A binder to this methyltransferase family protein faced two kinds of chemistry at once. The target's strands presented backbone groups that needed hydrogen-bond partners, while the surrounding helices and loops mixed nonpolar patches with charged side chains. The starting design, a 65-residue minibinder, met this surface with one strand and two helices.

Target sequence: MGPNPLWLLEDLLRDVELRPGMRVLDLGCGLGMTSVFLAREYDVQVVAADHWIPAAANQRRFDEAGLGGRVQAVDAEARALPFQQGEFDAIVSIGTYHYFGTDDLYLGYVTRFLKPHGILAIASLASTVEARELGGLPEHVRAIAGPEALSFHTAEWWRFHWEESRHVAVTAVRSQPVSPHRSPGS

Starting binder: MKPKLVVEEAEVDFSEEPFSPETLAAILFLLNPALARRLLNSPEGREALDALYDDFMDLLEERRS

This is the structural model for those sequences.
Amino acid sequence: MGPNPLWLLEDLLRDVELRPGMRVLDLGCGLGMTSVFLAREYDVQVVAADHWIPAAANQRRFDEAGLGGRVQAVDAEARALPFQQGEFDAIVSIGTYHYFGTDDLYLGYVTRFLKPHGILAIASLASTVEARELGGLPEHVRAIAGPEALSFHTAEWWRFHWEESRHVAVTAVRSQPVSPHRSPGS
Amino acid sequence: MKPKLVVEEAEVDFSEEPFSPETLAAILFLLNPALARRLLNSPEGREALDALYDDFMDLLEERRS
């Protein structure tokens, strides 16, 4: 059994202490699945920000899920966030951080929106080998993910990037193969 | 005082071809915003996004029982 959306999210959040009433940014929320999970499981207030999926479409999903008073969809570009400094108790970014986080200055930018002692929680895809070591992105990867997959890096690359930035205290990093519980003979 | 960072990474072998179902599922979940953008351009893609969302909601309901 490999990772699925729910298990990765559950694993990430066990190291994040979310309490009812906290204000959480879901950065790059996509279809809003993470926002629904956060609001339902932790009773937090969620701002669901995405650049590609219209806020109106996402808000309809949240309203249909009974979360219209708990989750607010916002059209926002990750590099030009319309929020106040120190607005959020936590920022959660699932499956999207690598599209903007490879910018050397982005971590310093995004953490400005966290309250003191706030938490940045990232779940992402990491390659086992850098694309340059494979001679570039394999064609089957490019077909699924497009050129944006050039932002994929190894776990080692990401750890160095975050720690060397000095903008965060790295308190937990877990990297697991997609199929962490392999059957015998694998 | 610095903000805390918590990270969960799913490691994928991009040289694997074809991808296993587990690898495809991880890619689809973790590429959600970019993949959603690509899929919105066709009726087939929009249908696939709806199915992905419905599958997630089903998983969430199973968790609550």
């Amino acid at each position: 059994m490999g990772p699925n959306p729910l298990w990765l999210l559950e694993d990430l959040l066990r190291d994040v202490e979310l309490r009812p009433g906290m204000r959480v940014l879901d950065l790059g929320c996509g279809l809003g699945m993470t926002s629904v999970f956060l609001a339902r499981e932790y009773d937090v207030q969620v701002v669901a920000a995405d650049h590609w999926i219209p806020a109106a479409a996402n808000q309809r999903r949240f309203d249909e899920a009974g979360l219209g008073g708990r989750v607010q969809a916002v059209d926002a570009e990750a590099r030009a966030l319309p929020f106040q400094q120190g607005e959020f108790d936590a920022i959660v970014s699932i499956g999207t951080y690598h599209y903007f986080g490879t910018d050397d200055l982005y971590l310093g930018y995004v953490t400005r929106f966290l309250k003191p002692h706030g938490i940045l929680a990232i779940a992402s895809l990491a390659s086992t080998v850098e694309a340059r070591e494979l001679g570039g992105l394999p064609e089957h990867v490019r077909a699924i993910a497009g050129p944006e997959a050039l932002s994929f890096h190894t776990a080692e690359w990401w750890r160095f990037h975050w720690e060397e930035s000095r903008h965060v205290a790295v308190t937990a990093v877990r990297s697991q193969p997609v199929s962490p519980h392999r059957s015998p003979g694998s | 005082m610095k903000p805390k960072l918590v990270v969960e990474e799913a490691e994928v072998d991009f040289s694997e071809e074809p991808f296993s179902p587990e690898t495809l599922a991880a890619i689809l979940f973790l590429l959600n915003p970019a993949l959603a953008r690509r899929l919105l351009n066709s009726p087939e893609g929009r249908e696939a996004l709806d199915a992905l969302y419905d599958d997630f909601m089903d998983l969430l309901e199973e968790r609550r029982s």

Every structure and outcome here was computed, and none was measured. Each step made substitutions in the incumbent, the best binder up to that point.

In step 1, with V6G and P33F in place, the binder was predicted to roughly match the incumbent. On the strand, glycine gave up valine's contacts with target D15 and V16 but preserved the backbone hydrogen bonds. In the first helix, phenylalanine kept target W52 and T96 and also reached D50 and Y99. A loss and a gain may have cancelled, and neither substitution was kept.

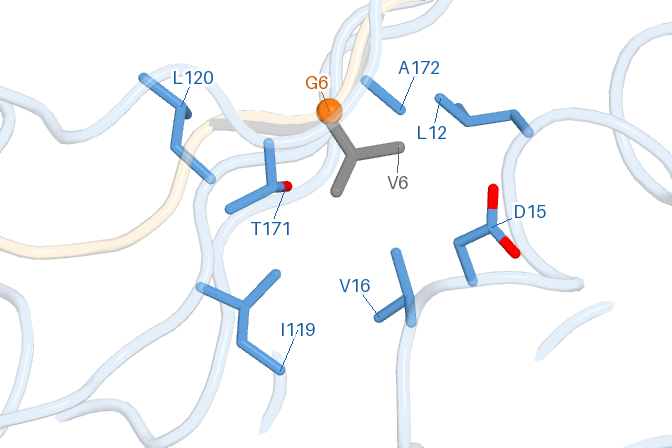
V6G is shown near target D15, V16 and L120, with the old side chain gray, the new one orange and target residues blue. Only one of the repeated predictions is pictured each time, with dashes for its possible hydrogen bonds; the description keeps to bonds found in a majority of the models.

For M1Y, D13H and F56V in step 2, predicted binding was weaker than the incumbent's. Previously, M1 had rested on target H117, loop residue D13 had grazed target T128, and F56 in the second helix had covered target P5 and M33. The rejected variant could not be placed reliably, so its contacts offered no explanation.

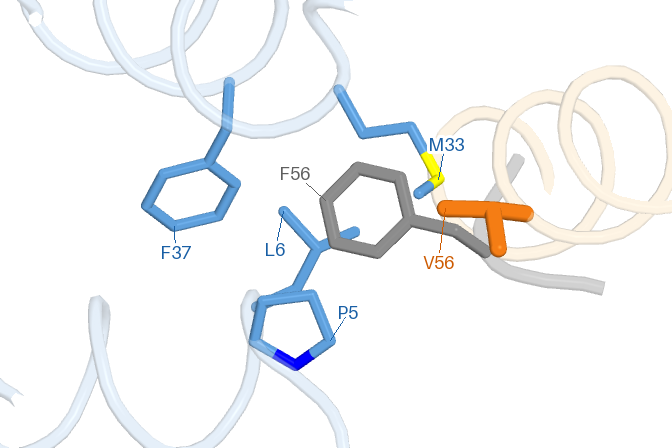
F56V is shown near target P5, L6, M33 and F37.

Against the same baseline, T23I, L24S and L60R in step 3 left predicted affinity about level. In the first helix, I23 settled against target V178, while S24 largely withdrew from target I144. In the second, R60 retained contact with target F37 and added salt bridges to E10 and E41, but binder Y53 lost target L31 and R61. The exchange brought no net benefit, and the incumbent stayed.

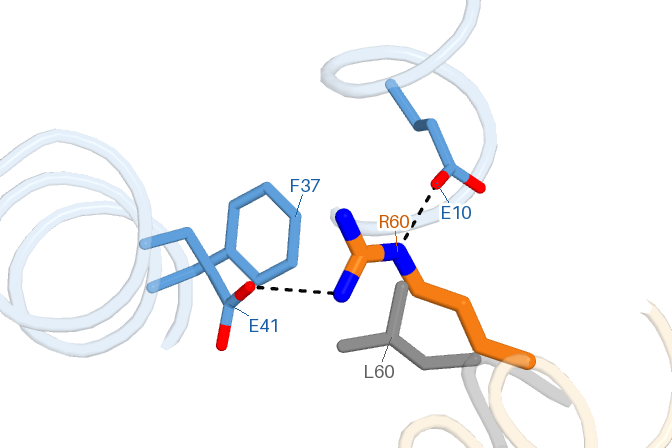
L60R is shown with target E10, F37 and E41, the old binder overlaid on the new pose.

Carrying L30A, F56L and L60F, the step 4 binder was expected to perform much like the incumbent. A30, in the first helix, lost target G95 but touched F152 and made backbone hydrogen bonds to H98 and Y99. The smaller L56 lost target P5, whereas F60 spread from target F37 onto L6, W7 and E10. Moving the aromatic ring one helical turn may have balanced the packing, and the set was dropped.

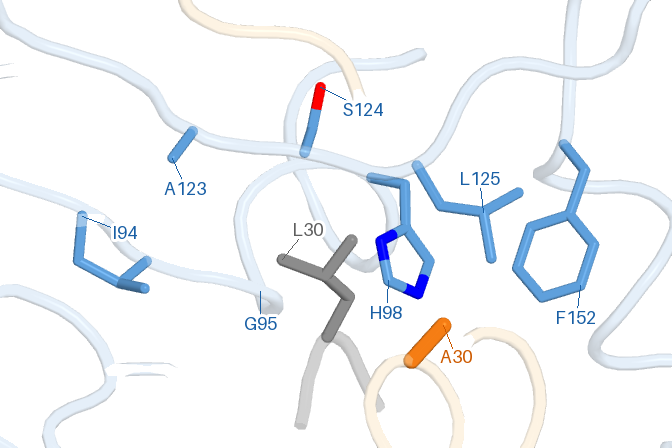
L30A is shown among target G95, H98, L125 and F152.

For K2F, V12S and R63S in step 5, computed binding fell far below the incumbent's. K2 had lain along target R166, H167 and V168, strand residue V12 against target L125, and R63 in the second helix had formed a salt bridge with target E10. Each replacement changed the chemical character of a contacting side chain, but without a dependable model of this discarded variant, none could be singled out.

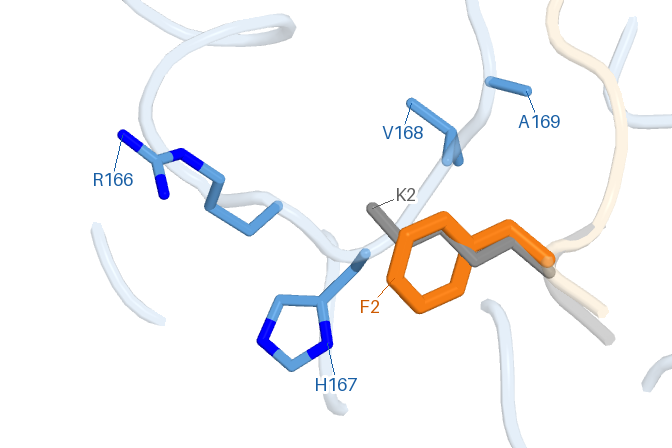
K2F is shown beside target R166, H167, V168 and A169.

Relative to the incumbent, K4R, E8R and E17K in step 6 held predicted affinity near baseline. R4 gained a salt bridge to target E17, and the binder's K17 stayed against target H140. Binder E8 had paired with target R174 while sitting near the like-charged D11. Arginine reversed this arrangement, pairing with target D11 and D15 but approaching R174. One repulsion apparently replaced another, and nothing was carried forward.

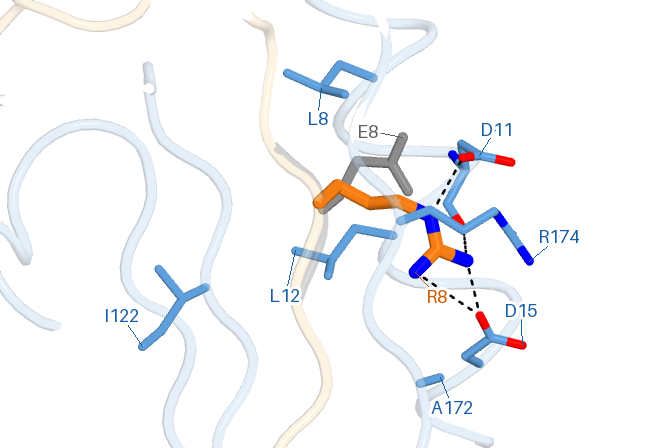
E8R is shown among target D11, D15 and R174.

With P33G and L40Y in place in step 7, the binder was predicted to outperform the incumbent, and both were retained. Glycine surrendered most of proline's contact with target W52 and T96. Farther along the first helix, tyrosine extended beyond target I53 to P54 and A57, and elsewhere binder L59 met target P5. Either the broader side chain or release from proline's backbone constraint could have helped.

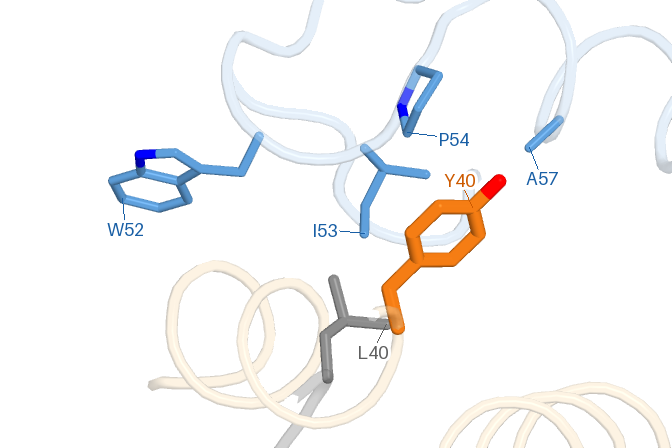
L40Y is shown near target W52, I53, P54 and A57.

For the loop substitutions P3L and E17A in step 8, modelled binding weakened relative to the new incumbent. L3 kept proline's contacts and added target G118, and A17 still touched target H140. However, binder K2 lost its hold on target R166 and H167, which suggested that proline had helped position its neighbour. The pair was rejected without separating their effects.

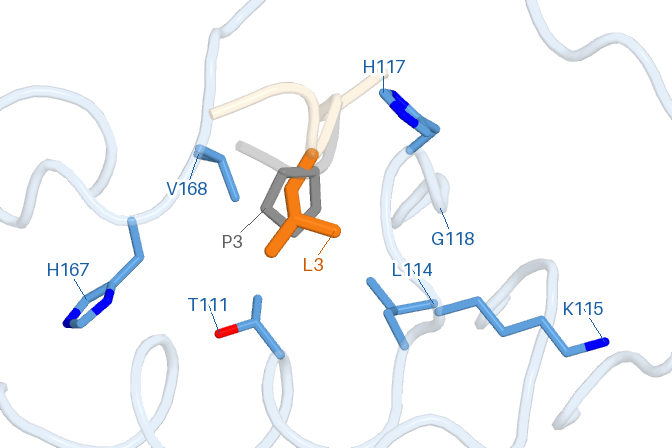
P3L is shown near target T111, L114, G118 and H167.

With the incumbent as the baseline, R37W in step 9 left predicted affinity essentially unchanged. Both side chains lay against target W52 from the first helix, so the indole ring found no new partner. Binder R63 lost a salt bridge to target E41, and R37 remained in the design.

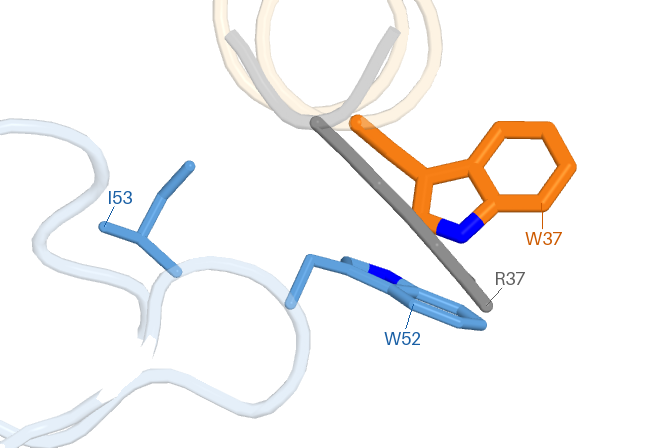
R37W is shown beside target W52 and I53.

With E9M, A25R and A26V in step 10, the binder was predicted to surpass the incumbent, and all three went forward. On the strand, methionine sacrificed glutamate's hydrogen bond to target S175 but reached W158 and W162, aromatic partners well suited to a flexible, nonpolar side chain. In the first helix, R25 brushed target P5 where alanine had made no steady contact, and V26 stayed on target V178. The tryptophan packing was a plausible cause, although it was not isolated.

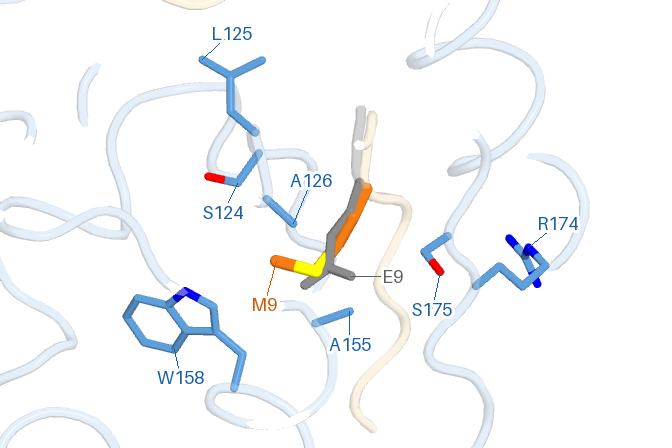
E9M is shown among target A126, A155, W158 and S175.

For R63K in step 11, predicted binding was about the same as the incumbent's. Lysine preserved the contact with target L6 and the salt bridge to E10, but not the one to E41. That pairing therefore seemed to contribute little, and arginine stayed.

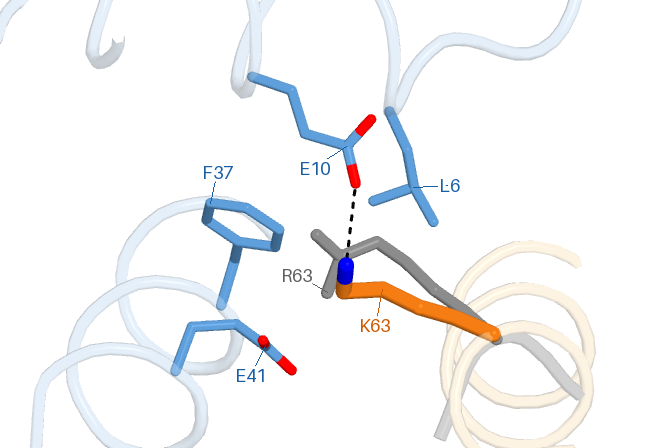
R63K is shown with target L6, E10 and E41.

Compared with the incumbent, Y40R in step 12 raised predicted affinity and was adopted. Tyrosine's contact with target P54 gave way to a hydrogen bond from arginine to the backbone of target W52. Binder F29, A34 and A36 also gained contacts with target I94, W52 and L31, respectively, although some strand contacts were lost. The benefit belonged to this substitution alone, perhaps because the long hydrogen-bond donor seated the first helix more closely.

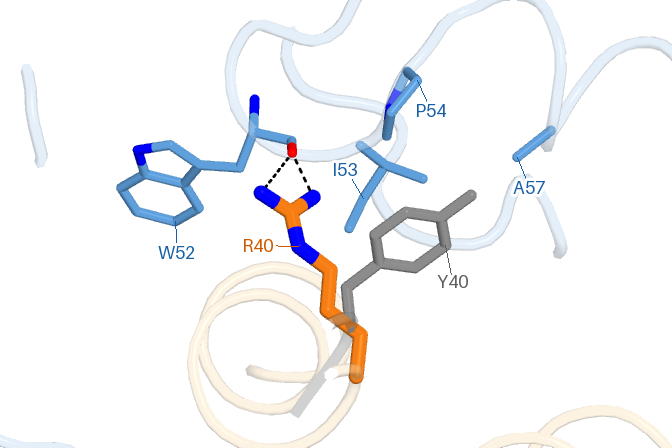
Y40R is shown near target W52, I53 and P54.

With E16L, R37F and F56Y in step 13, the binder was expected to underperform the incumbent. Loop residue L16 kept the backbone hydrogen bond to target H140. F37 of the binder still touched target W52 but could not form the salt bridge that R37 by then made with target E148. Y56 retained target M33 while losing P5, L9 and F37, possibly because its hydroxyl suited that nonpolar patch poorly. Binder R40 also lost its hydrogen bond, and the set was rejected.

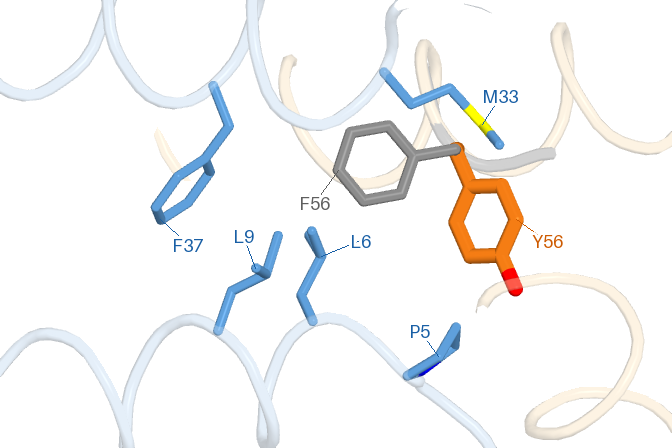
F56Y is shown among target P5, L9, M33 and F37.

For P3K, M9Q and L31M in step 14, computed binding declined relative to the incumbent. K3 donated hydrogen bonds to the backbone of target T111 and L114, yet binder K2 again left target R166 and H167. Q9 recovered the hydrogen bond to target S175 but lost W158 and W162, and M31 in the first helix lost target L125. The new polar contacts apparently did not repay the lost packing, so the incumbent stood.

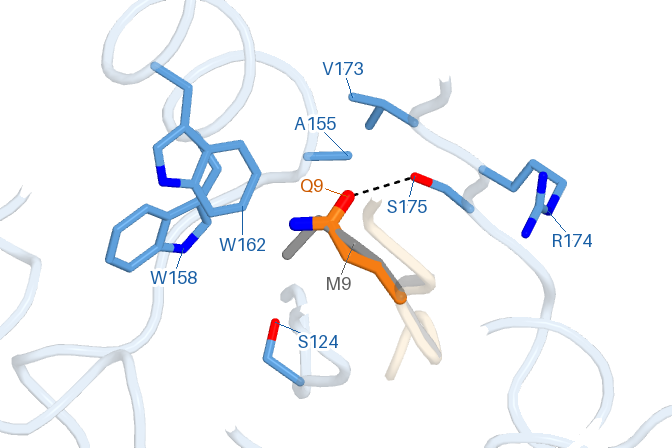
M9Q is shown near target W158, W162 and S175.

Against the incumbent, T23I in step 15 kept predicted affinity near baseline. Isoleucine maintained threonine's contact with target V178 and extended to P180. Extra nonpolar surface along this target loop seemed to offer little, and threonine remained.

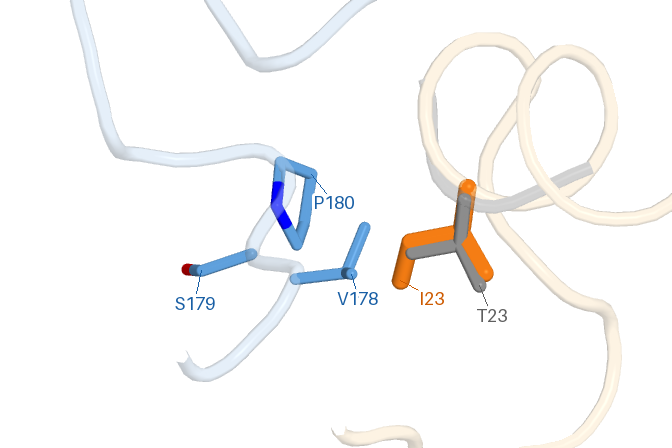
T23I is shown beside target V178, S179 and P180.

With V6I, L24Y and L31T in step 16, the binder was predicted to fall short of the incumbent. I6 exchanged target I119 for T171, and Y24 made fuller contact with target I144. The shorter, more polar T31 scarcely reached the target, where leucine had nestled against L125, A145 and F152. That loss was the likeliest explanation, though it was not tested alone, and none of the three was kept.

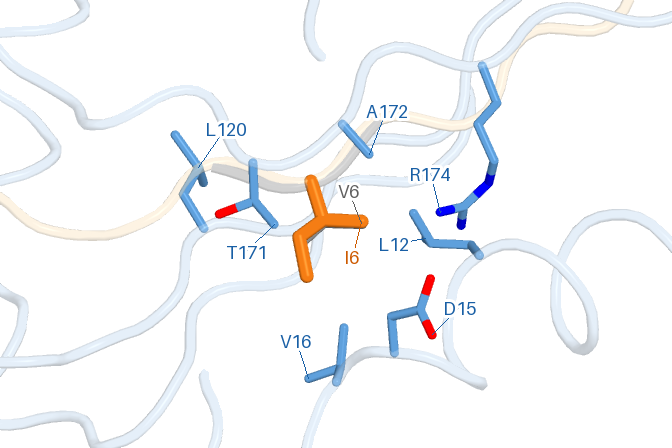
V6I is shown near target D15, V16 and T171.

The best design was thus the one from step 12. It carried E9M, A25R, A26V, P33G and L40R, had a confidently modelled interface, and was predicted to bind far better than the starting binder.

Final binder: MKPKLVVEMAEVDFSEEPFSPETLRVILFLLNGALARRLRNSPEGREALDALYDDFMDLLEERRS

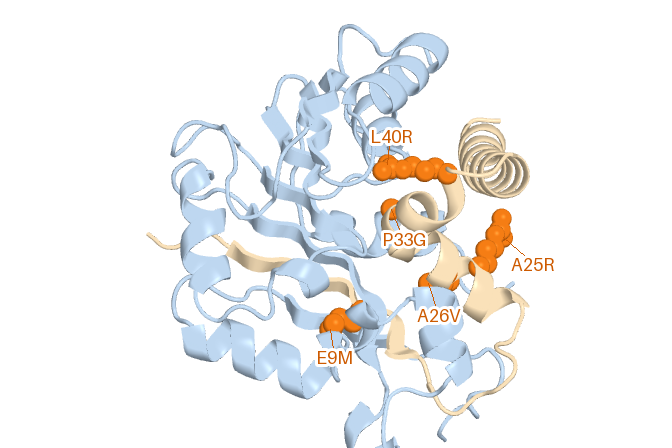
The final complex is shown with the target pale blue, the binder pale orange and side chains that differ from the start as orange spheres.

Overall, the predictions favored a binder strand, spanning positions 4 to 12, that paired its backbone with target strands on both sides and set nonpolar L5, V7 and M9 against target W162. In the first helix, they favored leucine at 31 against target L125, A145 and F152, and arginine at 40 bonding to the backbone of target W52. In the second, phenylalanine at 56 suited the nonpolar patch around target P5 and M33. Only the gain from arginine at 40 was isolated, since M9, R25, V26 and G33 each arrived in company.

The predictions disfavored combinations that replaced binder P3, made position 9 or 31 polar, put valine or tyrosine at 56, or, most severely, removed K2, V12 and R63 together. Added salt bridges from binder positions 4, 8 and 60 and extra nonpolar bulk at 23 or 37 brought no net predicted gain. The preferred designs preserved strand pairing and kept the target's nonpolar patches covered.